User: I have a small target protein and a 92-residue minibinder to improve against it. What is the target, and which part of it does the binder address? Here are the two sequences.
Target sequence: MSKNANVLLSQIEIVIEITKNKQKEKEDPFYEDLLKRLNRLANYLQSNDYTNDGLESRRIKGAVRAYTDTGLVKSFDDPLLIELDKLETMLNEN
Starting binder sequence: NVEIISDEEVARALRRGIYFIRAQGELDEIAKAFEKILERVEDEELKEDLKELIELLKNGDEDKAYKKLKEIFYKLAEENGFGDIFKIDDDD

Predicted complex (target, then binder):
């Protein structure tokens, strides 16, 4: 596993934890779907199969825009909004 | 105890602002966030751009603020060579 993959996995776990906490506060299909996509990406990065890295990363791209469109965002300082945006940026840099 | 903000972090905040203003329209929330960011900026040109943005947000001029958000975002992306890494999905 590369050093870049370890950094990505750390950020993915941060986003997963925040998303789980929000799902506990208010169940919503958006959080459930996001968790599924994040877990798939994490499993991919932990595998030795590097042929799908672009595909699994695409499943997260656009999630920030999608989240802001849901009406679930209560403030501009929403931690899921901030950390998801950081993850999306990190995925685009690879 | 103020950390200097990177251009990448500013660009991300601008992108979130672009999405938030279209979805929520809470200009005062966005202005407050950029006031905090302004404290962490060293580049004088970027400071002036952000001050103009903050004034537009506080005045409630959504259309001009939206345009200014995009202007600063693309300027930063060009100056830093971000290319296609930092794209805005701003199509209706």
């Amino acid at each position: 596993m590369s050093k870049n993959a370890n950094v990505l996995l750390s950020q993915i776990e941060i986003v997963i934890e925040i998303t789980k906490n929000k799902q506990k506060e208010k169940e919503d299909p958006f959080y459930e779907d996001l968790l599924k996509r994040l877990n798939r990406l994490a499993n991919y990065l932990q595998s030795n199969d590097y042929t799908n890295d672009g595909l699994e990363s695409r499943r997260i791209k656009g999630a920030v825009r999608a989240y802001t469109d849901t009406g679930l965002v209560k403030s501009f300082d929403d931690p899921l909004l901030i950390e998801l945006d950081k993850l999306e940026t990190m995925l685009n840099e690879n | 105890n103020v950390e200097i903000i990177s251009d990448e972090e500013v660009a991300r905040a601008l992108r979130r602002g672009i999405y938030f203003i279209r979805a929520q329209g809470e200009l005062d929330e966005i202005a407050k966030a950029f006031e905090k960011i302004l404290e962490r900026v060293e580049d004088e040109e970027l400071k002036e751009d952000l001050k103009e943005l903050i004034e537009l947000l506080k005045n409630g001029d959504e259309d001009k603020a939206y345009k200014k958000l995009k202007e600063i975002f693309y300027k930063l992306a060009e100056e830093n060579g971000f290319g296609d890494i930092f794209k805005i999905d701003d199509d209706d």

Model: The target is a group-specific protein from Bacillus, and the chain shown may be only one domain of it. The site combines helix faces with a loop. V64, R65, T68 and D69 lie on one helical stretch, L81, I82, D85, T89 and N92 on another, and V73, K74, S75 and F76 form the loop between them. G62 and E93 sit at the edges. So there is an oily patch around F76, with charged and polar residues around it.

In the starting model, three parts of the binder meet this site. Helix 1 brings R12, R15, R16, Y19 and F20, helix 2 brings E29, I30, A33 and K36, and a loop near the end of the chain brings I85, F86 and D89. Nothing here has been tested in the laboratory: the structures and the binding effects are all computed.

User: Start with helix 2. I30 lies against the target's F76. What does the swap I30→L do?

Model: The predicted effect is positive, so L30 joins the parent sequence. Both side chains are oily and both rest on F76, which suits an aromatic residue. The listed contact is the same before and after, so it does not explain the gain; a slightly better fit of leucine's shape is only a guess.

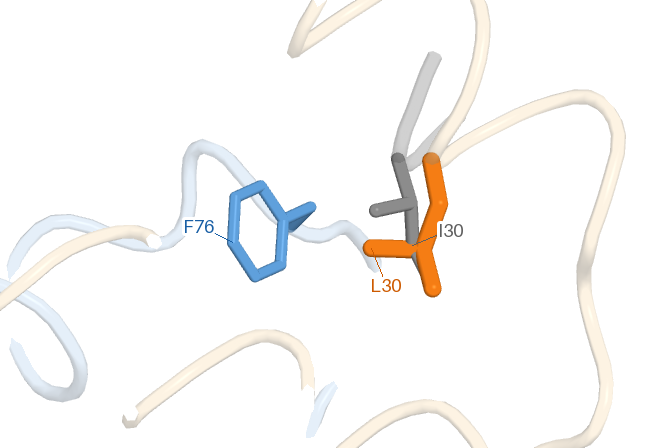
Close-up of I30→L, with the old side chain in gray, the new one in orange and the target's F76 in blue. In every panel, a dashed line is a polar contact in that particular model; the text goes by what most predictions agree on, which may be fewer bonds.

User: Next door is E29, also on helix 2. What about E29→L in the new parent sequence?

Model: This design is predicted to bind worse, and E29 stays. The glutamate lies along the target's S75 and F76 and hydrogen-bonds to the backbone of F76. Leucine cannot make that bond and has only a slight brush with K74. Binder K36 picks up a salt bridge with the target's D77, while F20 loses its contact with S75. The likely reason is that an oily side chain leaves a polar partner unsatisfied.

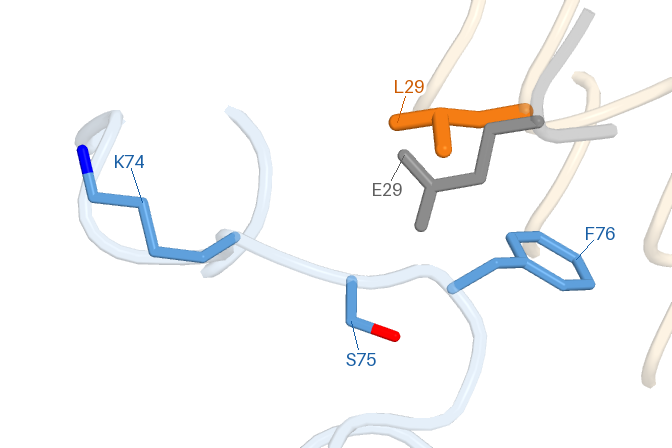
Close-up of E29→L with the target's K74, S75 and F76.

User: On helix 1, R16 reaches the middle of the site. How does R16→Y fare?

Model: Computed binding goes down, and the parent sequence is unchanged. R16 lies over the target's F76, L81 and I82 and forms a salt bridge with D85. With tyrosine, the model does not settle on a reliable placement of the binder, so there are no new contacts to interpret. Tyrosine could still offer an aromatic surface, but it has no positive charge to pair with D85, which plausibly matters here.

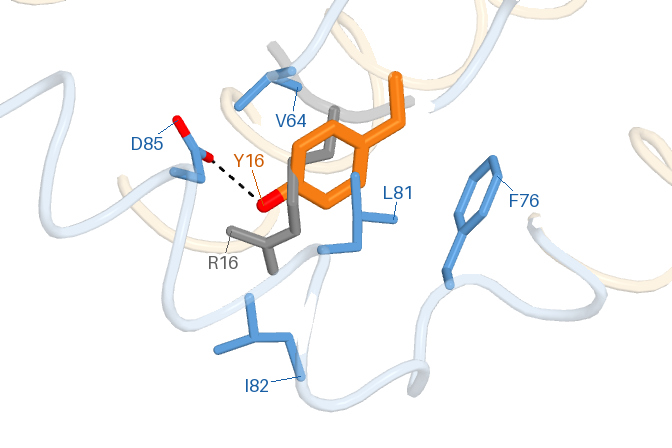
Close-up of R16→Y with the target's V64, F76, L81, I82 and D85.

User: Back to E29, this time with a large aromatic: E29→W?

Model: The swap is predicted to be deleterious, so glutamate remains. The parent's E29 still has its hydrogen bond to the backbone of F76 and its contact with S75. For W29 the predicted complex is too uncertain to read contacts from. One reasonable inference is that a bulky, mostly oily ring system is a poor substitute for a charged side chain that bonds to the loop.

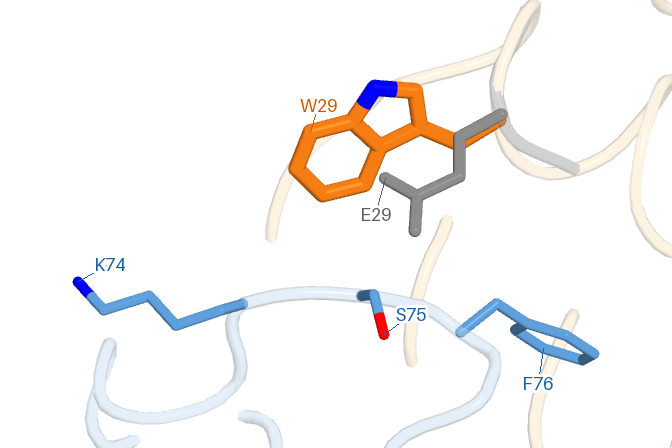
Close-up of E29→W with the target's K74, S75 and F76.

User: Q24 is near the end of helix 1, at the margin of T68, G71 and V73 on the target. What does Q24→V do?

Model: This design is more likely to bind, by the model, and V24 enters the parent sequence. The glutamine makes only glancing contact with those three residues, whereas the valine rests on V73. Matching one oily side chain with another is the simplest explanation. Other contacts shift too: E29 gains a hydrogen bond to S75, R12 trades its contact with D85 for a hydrogen bond to T89, and R15 exchanges its hydrogen bond to T89 for a salt bridge with E88.

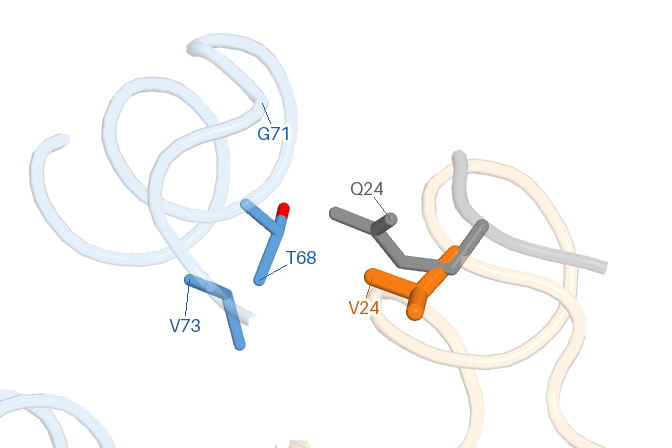
Close-up of Q24→V with the target's T68, G71 and V73.

User: R12 sits earlier on helix 1, against the target's K86 and hydrogen-bonded to T89. What about R12→Y?

Model: It is predicted to bind much worse, and R12 stays. Tyrosine gives up the contact with K86 and lies against T89 instead. R15 moves from its salt bridge with E88 to a hydrogen bond with T89, and the backbone of I85 loses its hydrogen bond to N92. A bulky ring may simply fit badly here, but the contacts alone do not account for so large a drop.

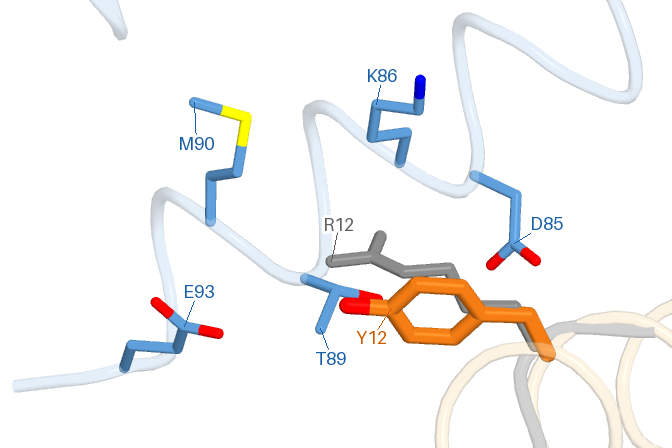
Close-up of R12→Y with the target's D85, K86, T89, M90 and E93.

User: Now the loop near the end of the binder. D91 forms a salt bridge with the target's R65. What if the charge goes, with D91→Q?

Model: The predicted effect is about neutral, so the parent sequence keeps D91. Glutamine is polar but uncharged, so the salt bridge disappears and only a faint contact with R65 remains. The model seems to give this charge pair little weight, perhaps because it sits at the edge of the interface.

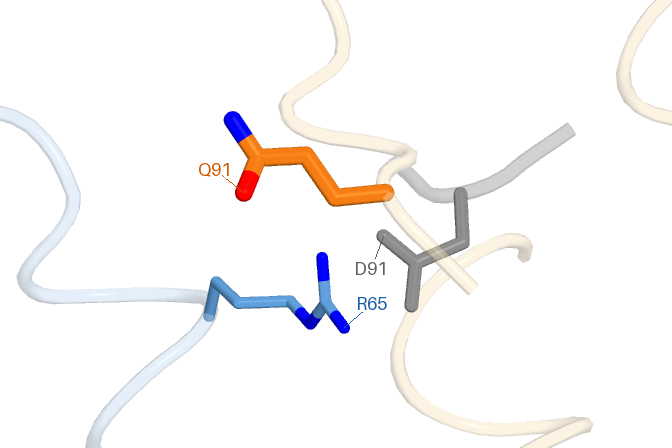
Close-up of D91→Q with the target's R65.

User: E29 once more, with the charge reversed. In the current parent sequence it bonds to S75 and to the backbone of F76, but it also sits near D77, another acid. Does E29→K help?

Model: Computed binding goes down, and E29 stays. Lysine removes the like charges near D77, yet it also loses the bonds to S75 and F76. It makes one hydrogen bond to the backbone of K74 instead, and binder F34 gains contact with F76. Placing a positive side chain beside the target's K74 is a plausible cost.

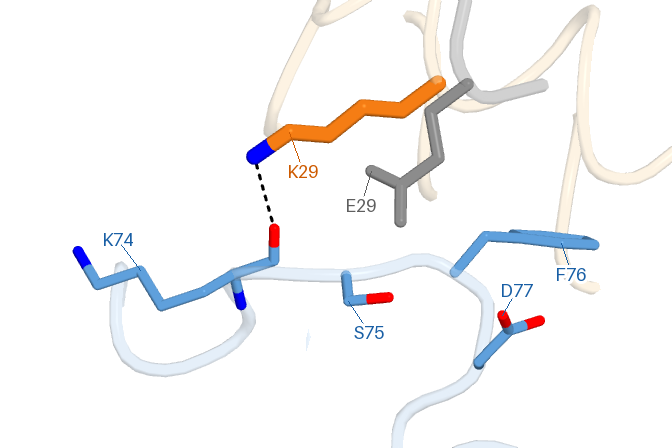
Close-up of E29→K with the target's K74, S75, F76 and D77.

User: V24 now rests on V73. Would a smaller oily residue do, as in V24→A?

Model: No, this one is predicted to be worse, and V24 is kept. Alanine is too short to hold a steady contact with the target, so the touch on V73 is lost. Elsewhere, R12 returns to D85, R15 returns to T89, and D89 loses a salt bridge with R65. Taken with the glutamine swap, this suggests that the position needs to be oily and also long enough to reach V73.

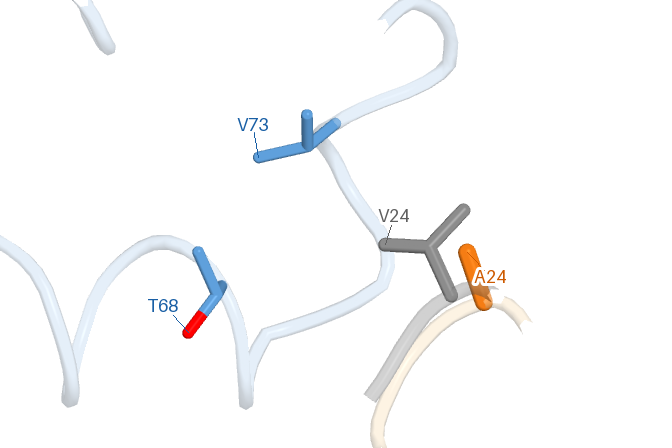
Close-up of V24→A with the target's T68 and V73.

User: What about removing the side chain at position 12 altogether, with R12→G?

Model: The predicted effect is positive, and G12 joins the parent sequence. The arginine's contact with K86 and its hydrogen bond to T89 both go, leaving a marginal touch on D85. R15 now hydrogen-bonds to T89, and binder D84 comes to rest on N92 and E93, while D89 loses its salt bridge with R65.

Two changes, the move of R15 from E88 to T89 and the loss of I85's backbone bond to N92, also appear with tyrosine, so they cannot explain why the two swaps differ. Size might: glycine clears the space that a ring would fill, and it takes a positive charge away from K86. Glycine often loosens helices, so the gain is not an obvious one.

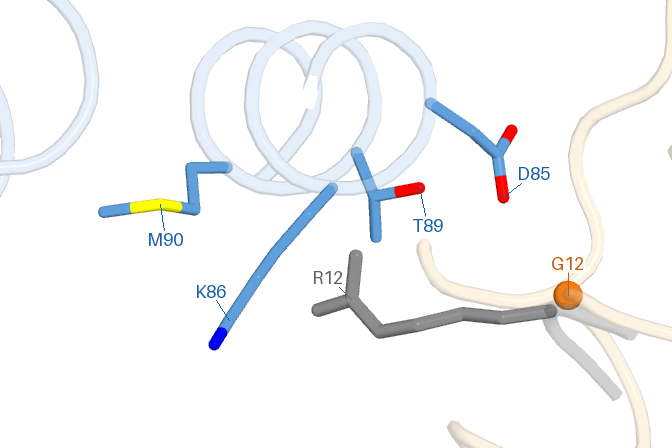
Close-up of R12→G with the target's D85, K86, T89 and M90.

User: I85, in the end loop, lies against T89. How does I85→S do?

Model: It is less likely to bind, by the model, so I85 remains. Serine is small and polar; it leaves T89 and touches N92. F86 takes up contact with T89 and D89 regains a salt bridge with R65, but D84 loses N92 and E93, and K87 loses N92. Losing an oily side chain probably hurts, though several loop contacts change together.

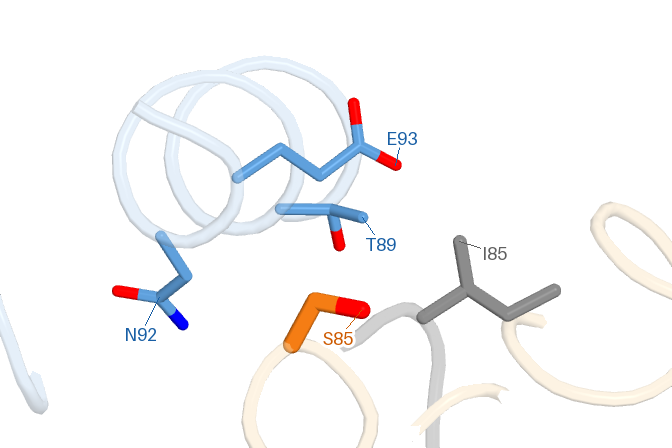
Close-up of I85→S with the target's T89, N92 and E93.

User: D91 again, now with a large aromatic: D91→W?

Model: This swap is predicted to be strongly deleterious, and D91 stays. The tryptophan gives up the salt bridge with R65 and settles against R37, I60, G62, A63 and A66 on the target. D90 forms a salt bridge with R65 in its place, but D84 and K87 lose their contacts around N92. Since losing the charge alone changes little, the bulk of the ring is the likelier problem.

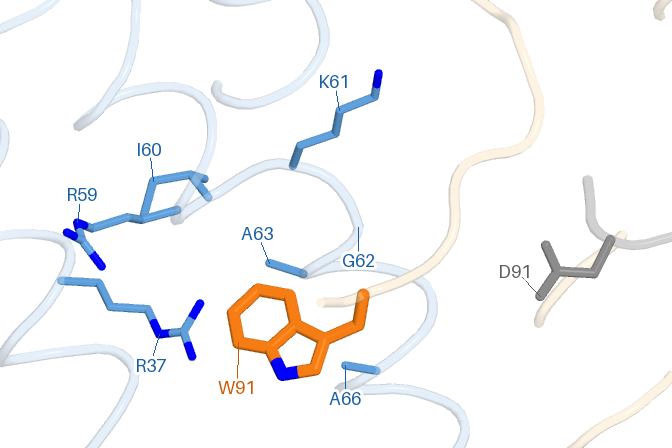
Close-up of D91→W, with the old binder laid onto the new pose and the target's R37, R59, I60, K61, G62, A63 and A66.

User: A33 on helix 2 is small and touches F76. What happens with A33→Q?

Model: Computed binding goes down sharply, and alanine is kept. On contacts alone this is surprising, because glutamine still touches F76 and adds a hydrogen bond to D77. A longer, polar side chain may crowd a tight, oily spot, but the listed contacts do not show it.

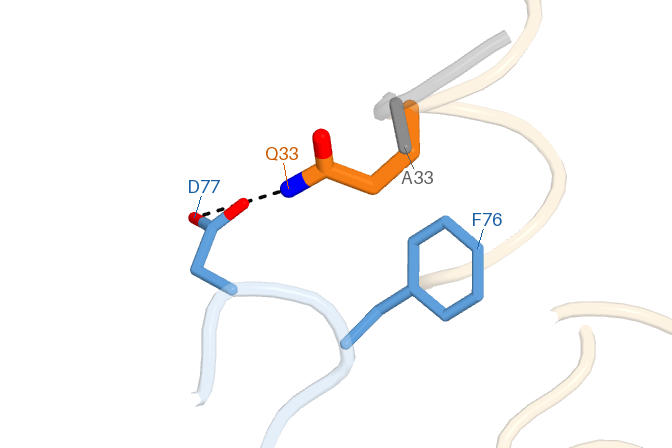
Close-up of A33→Q with the target's F76 and D77.

User: F86 has no steady contact with the target in the parent sequence. Is F86→V harmless, then?

Model: Not by the model: it is predicted to bind worse, and F86 stays. Valine makes no steady contact either, so the direct contacts explain nothing. Nearby, however, D84 loses N92 and E93, and K87 loses N92. The larger aromatic side chain may help hold the loop in shape.

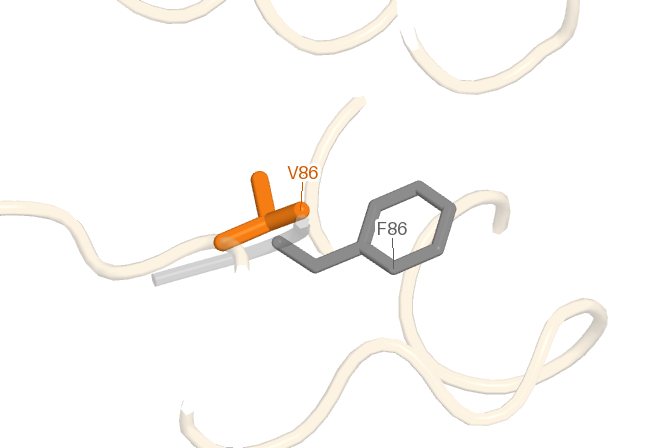
Close-up of F86→V, where no target residue is close enough to be drawn.

User: Serine at 85 changed both size and polarity. What about a closer relative, I85→L?

Model: This design too is predicted to be worse, so isoleucine remains. Leucine is just as oily, but it rests on E93 instead of T89, and K87 loses N92. Both swaps at this position give up T89, so oiliness alone does not seem to be enough; the shape of the side chain may count as well.

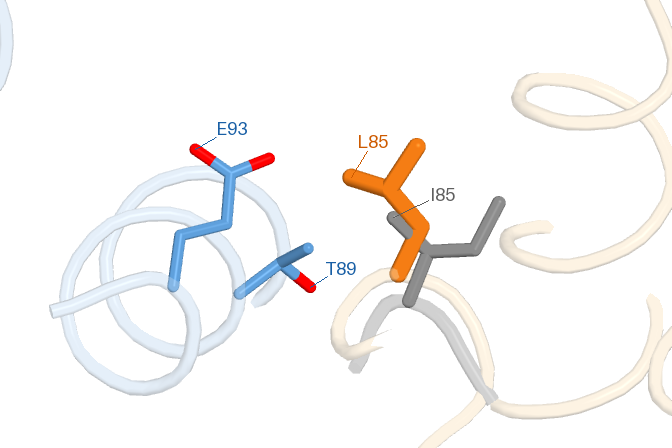
Close-up of I85→L with the target's T89 and E93.

User: And D91→E, which keeps the negative charge on a longer side chain?

Model: There is next to no predicted change, and the parent sequence keeps D91. The glutamate forms the same salt bridge with R65. With the charge preserved and the contact unchanged, a neutral result is easy to accept.

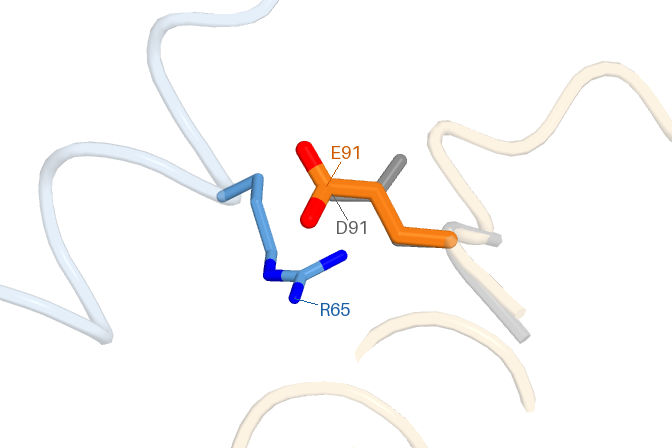
Close-up of D91→E with the target's R65.

User: D84 rests on N92 and E93. It is an acid near an acid, so what does D84→L do?

Model: It is predicted to bind far worse, and D84 stays. Leucine removes the like charge near E93 but holds no steady contact with the target. The loss spreads along the loop: I85 leaves T89, K87 leaves N92 and D89 leaves R65. An oily side chain probably suits these polar surroundings poorly.

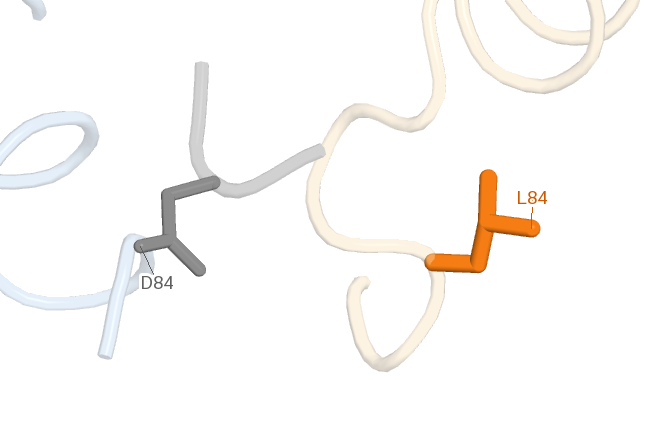
Close-up of D84→L, with the old binder laid onto the new pose and no target residue close enough to be drawn.

User: Which sequence comes out best overall?

Model: The best is the parent sequence as it now stands, with three swaps from the start: R12→G, Q24→V and I30→L. It is predicted to bind far better than the starting design, and the model is confident in its interface.
Final binder sequence: NVEIISDEEVAGALRRGIYFIRAVGELDELAKAFEKILERVEDEELKEDLKELIELLKNGDEDKAYKKLKEIFYKLAEENGFGDIFKIDDDD

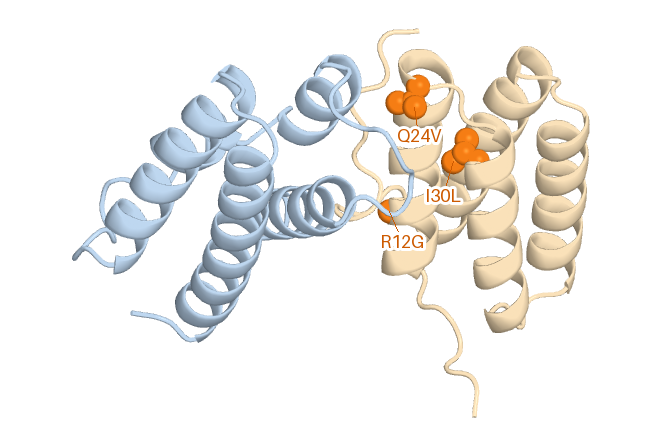
The whole final complex, with the target in pale blue, the binder in pale orange and the side chains that differ from the start as orange spheres.

User: So what does this target want from a binder?

Model: The predictions favor an oily centre with well-placed polar contacts around it. Around F76, they favor leucine at 30 and a small alanine at 33, where the one longer, polar replacement fares badly. Position 24 wants an oily side chain that reaches V73: valine does, while glutamine and alanine do worse.

Position 29 favors glutamate, which bonds to the loop at S75 and F76; leucine, tryptophan and lysine all lose out. At 16, arginine faces D85 beside an oily patch, and tyrosine is a poor replacement. R15, Y19 and F20 also line the modelled interface, but no swap tests them.

At position 12, the predictions favor glycine over arginine and warn against tyrosine. In the end loop, they favor keeping D84, I85 and F86, although neighbouring contacts shift together there, so the exact causes stay uncertain. Position 91 tolerates aspartate, glutamate or glutamine, but not a bulky tryptophan.

The broader lesson is that a new contact is not automatically a gain. Q33 adds a hydrogen bond and W91 touches more of the target, yet both are predicted to be much worse. Whether any of these designs really binds remains unknown.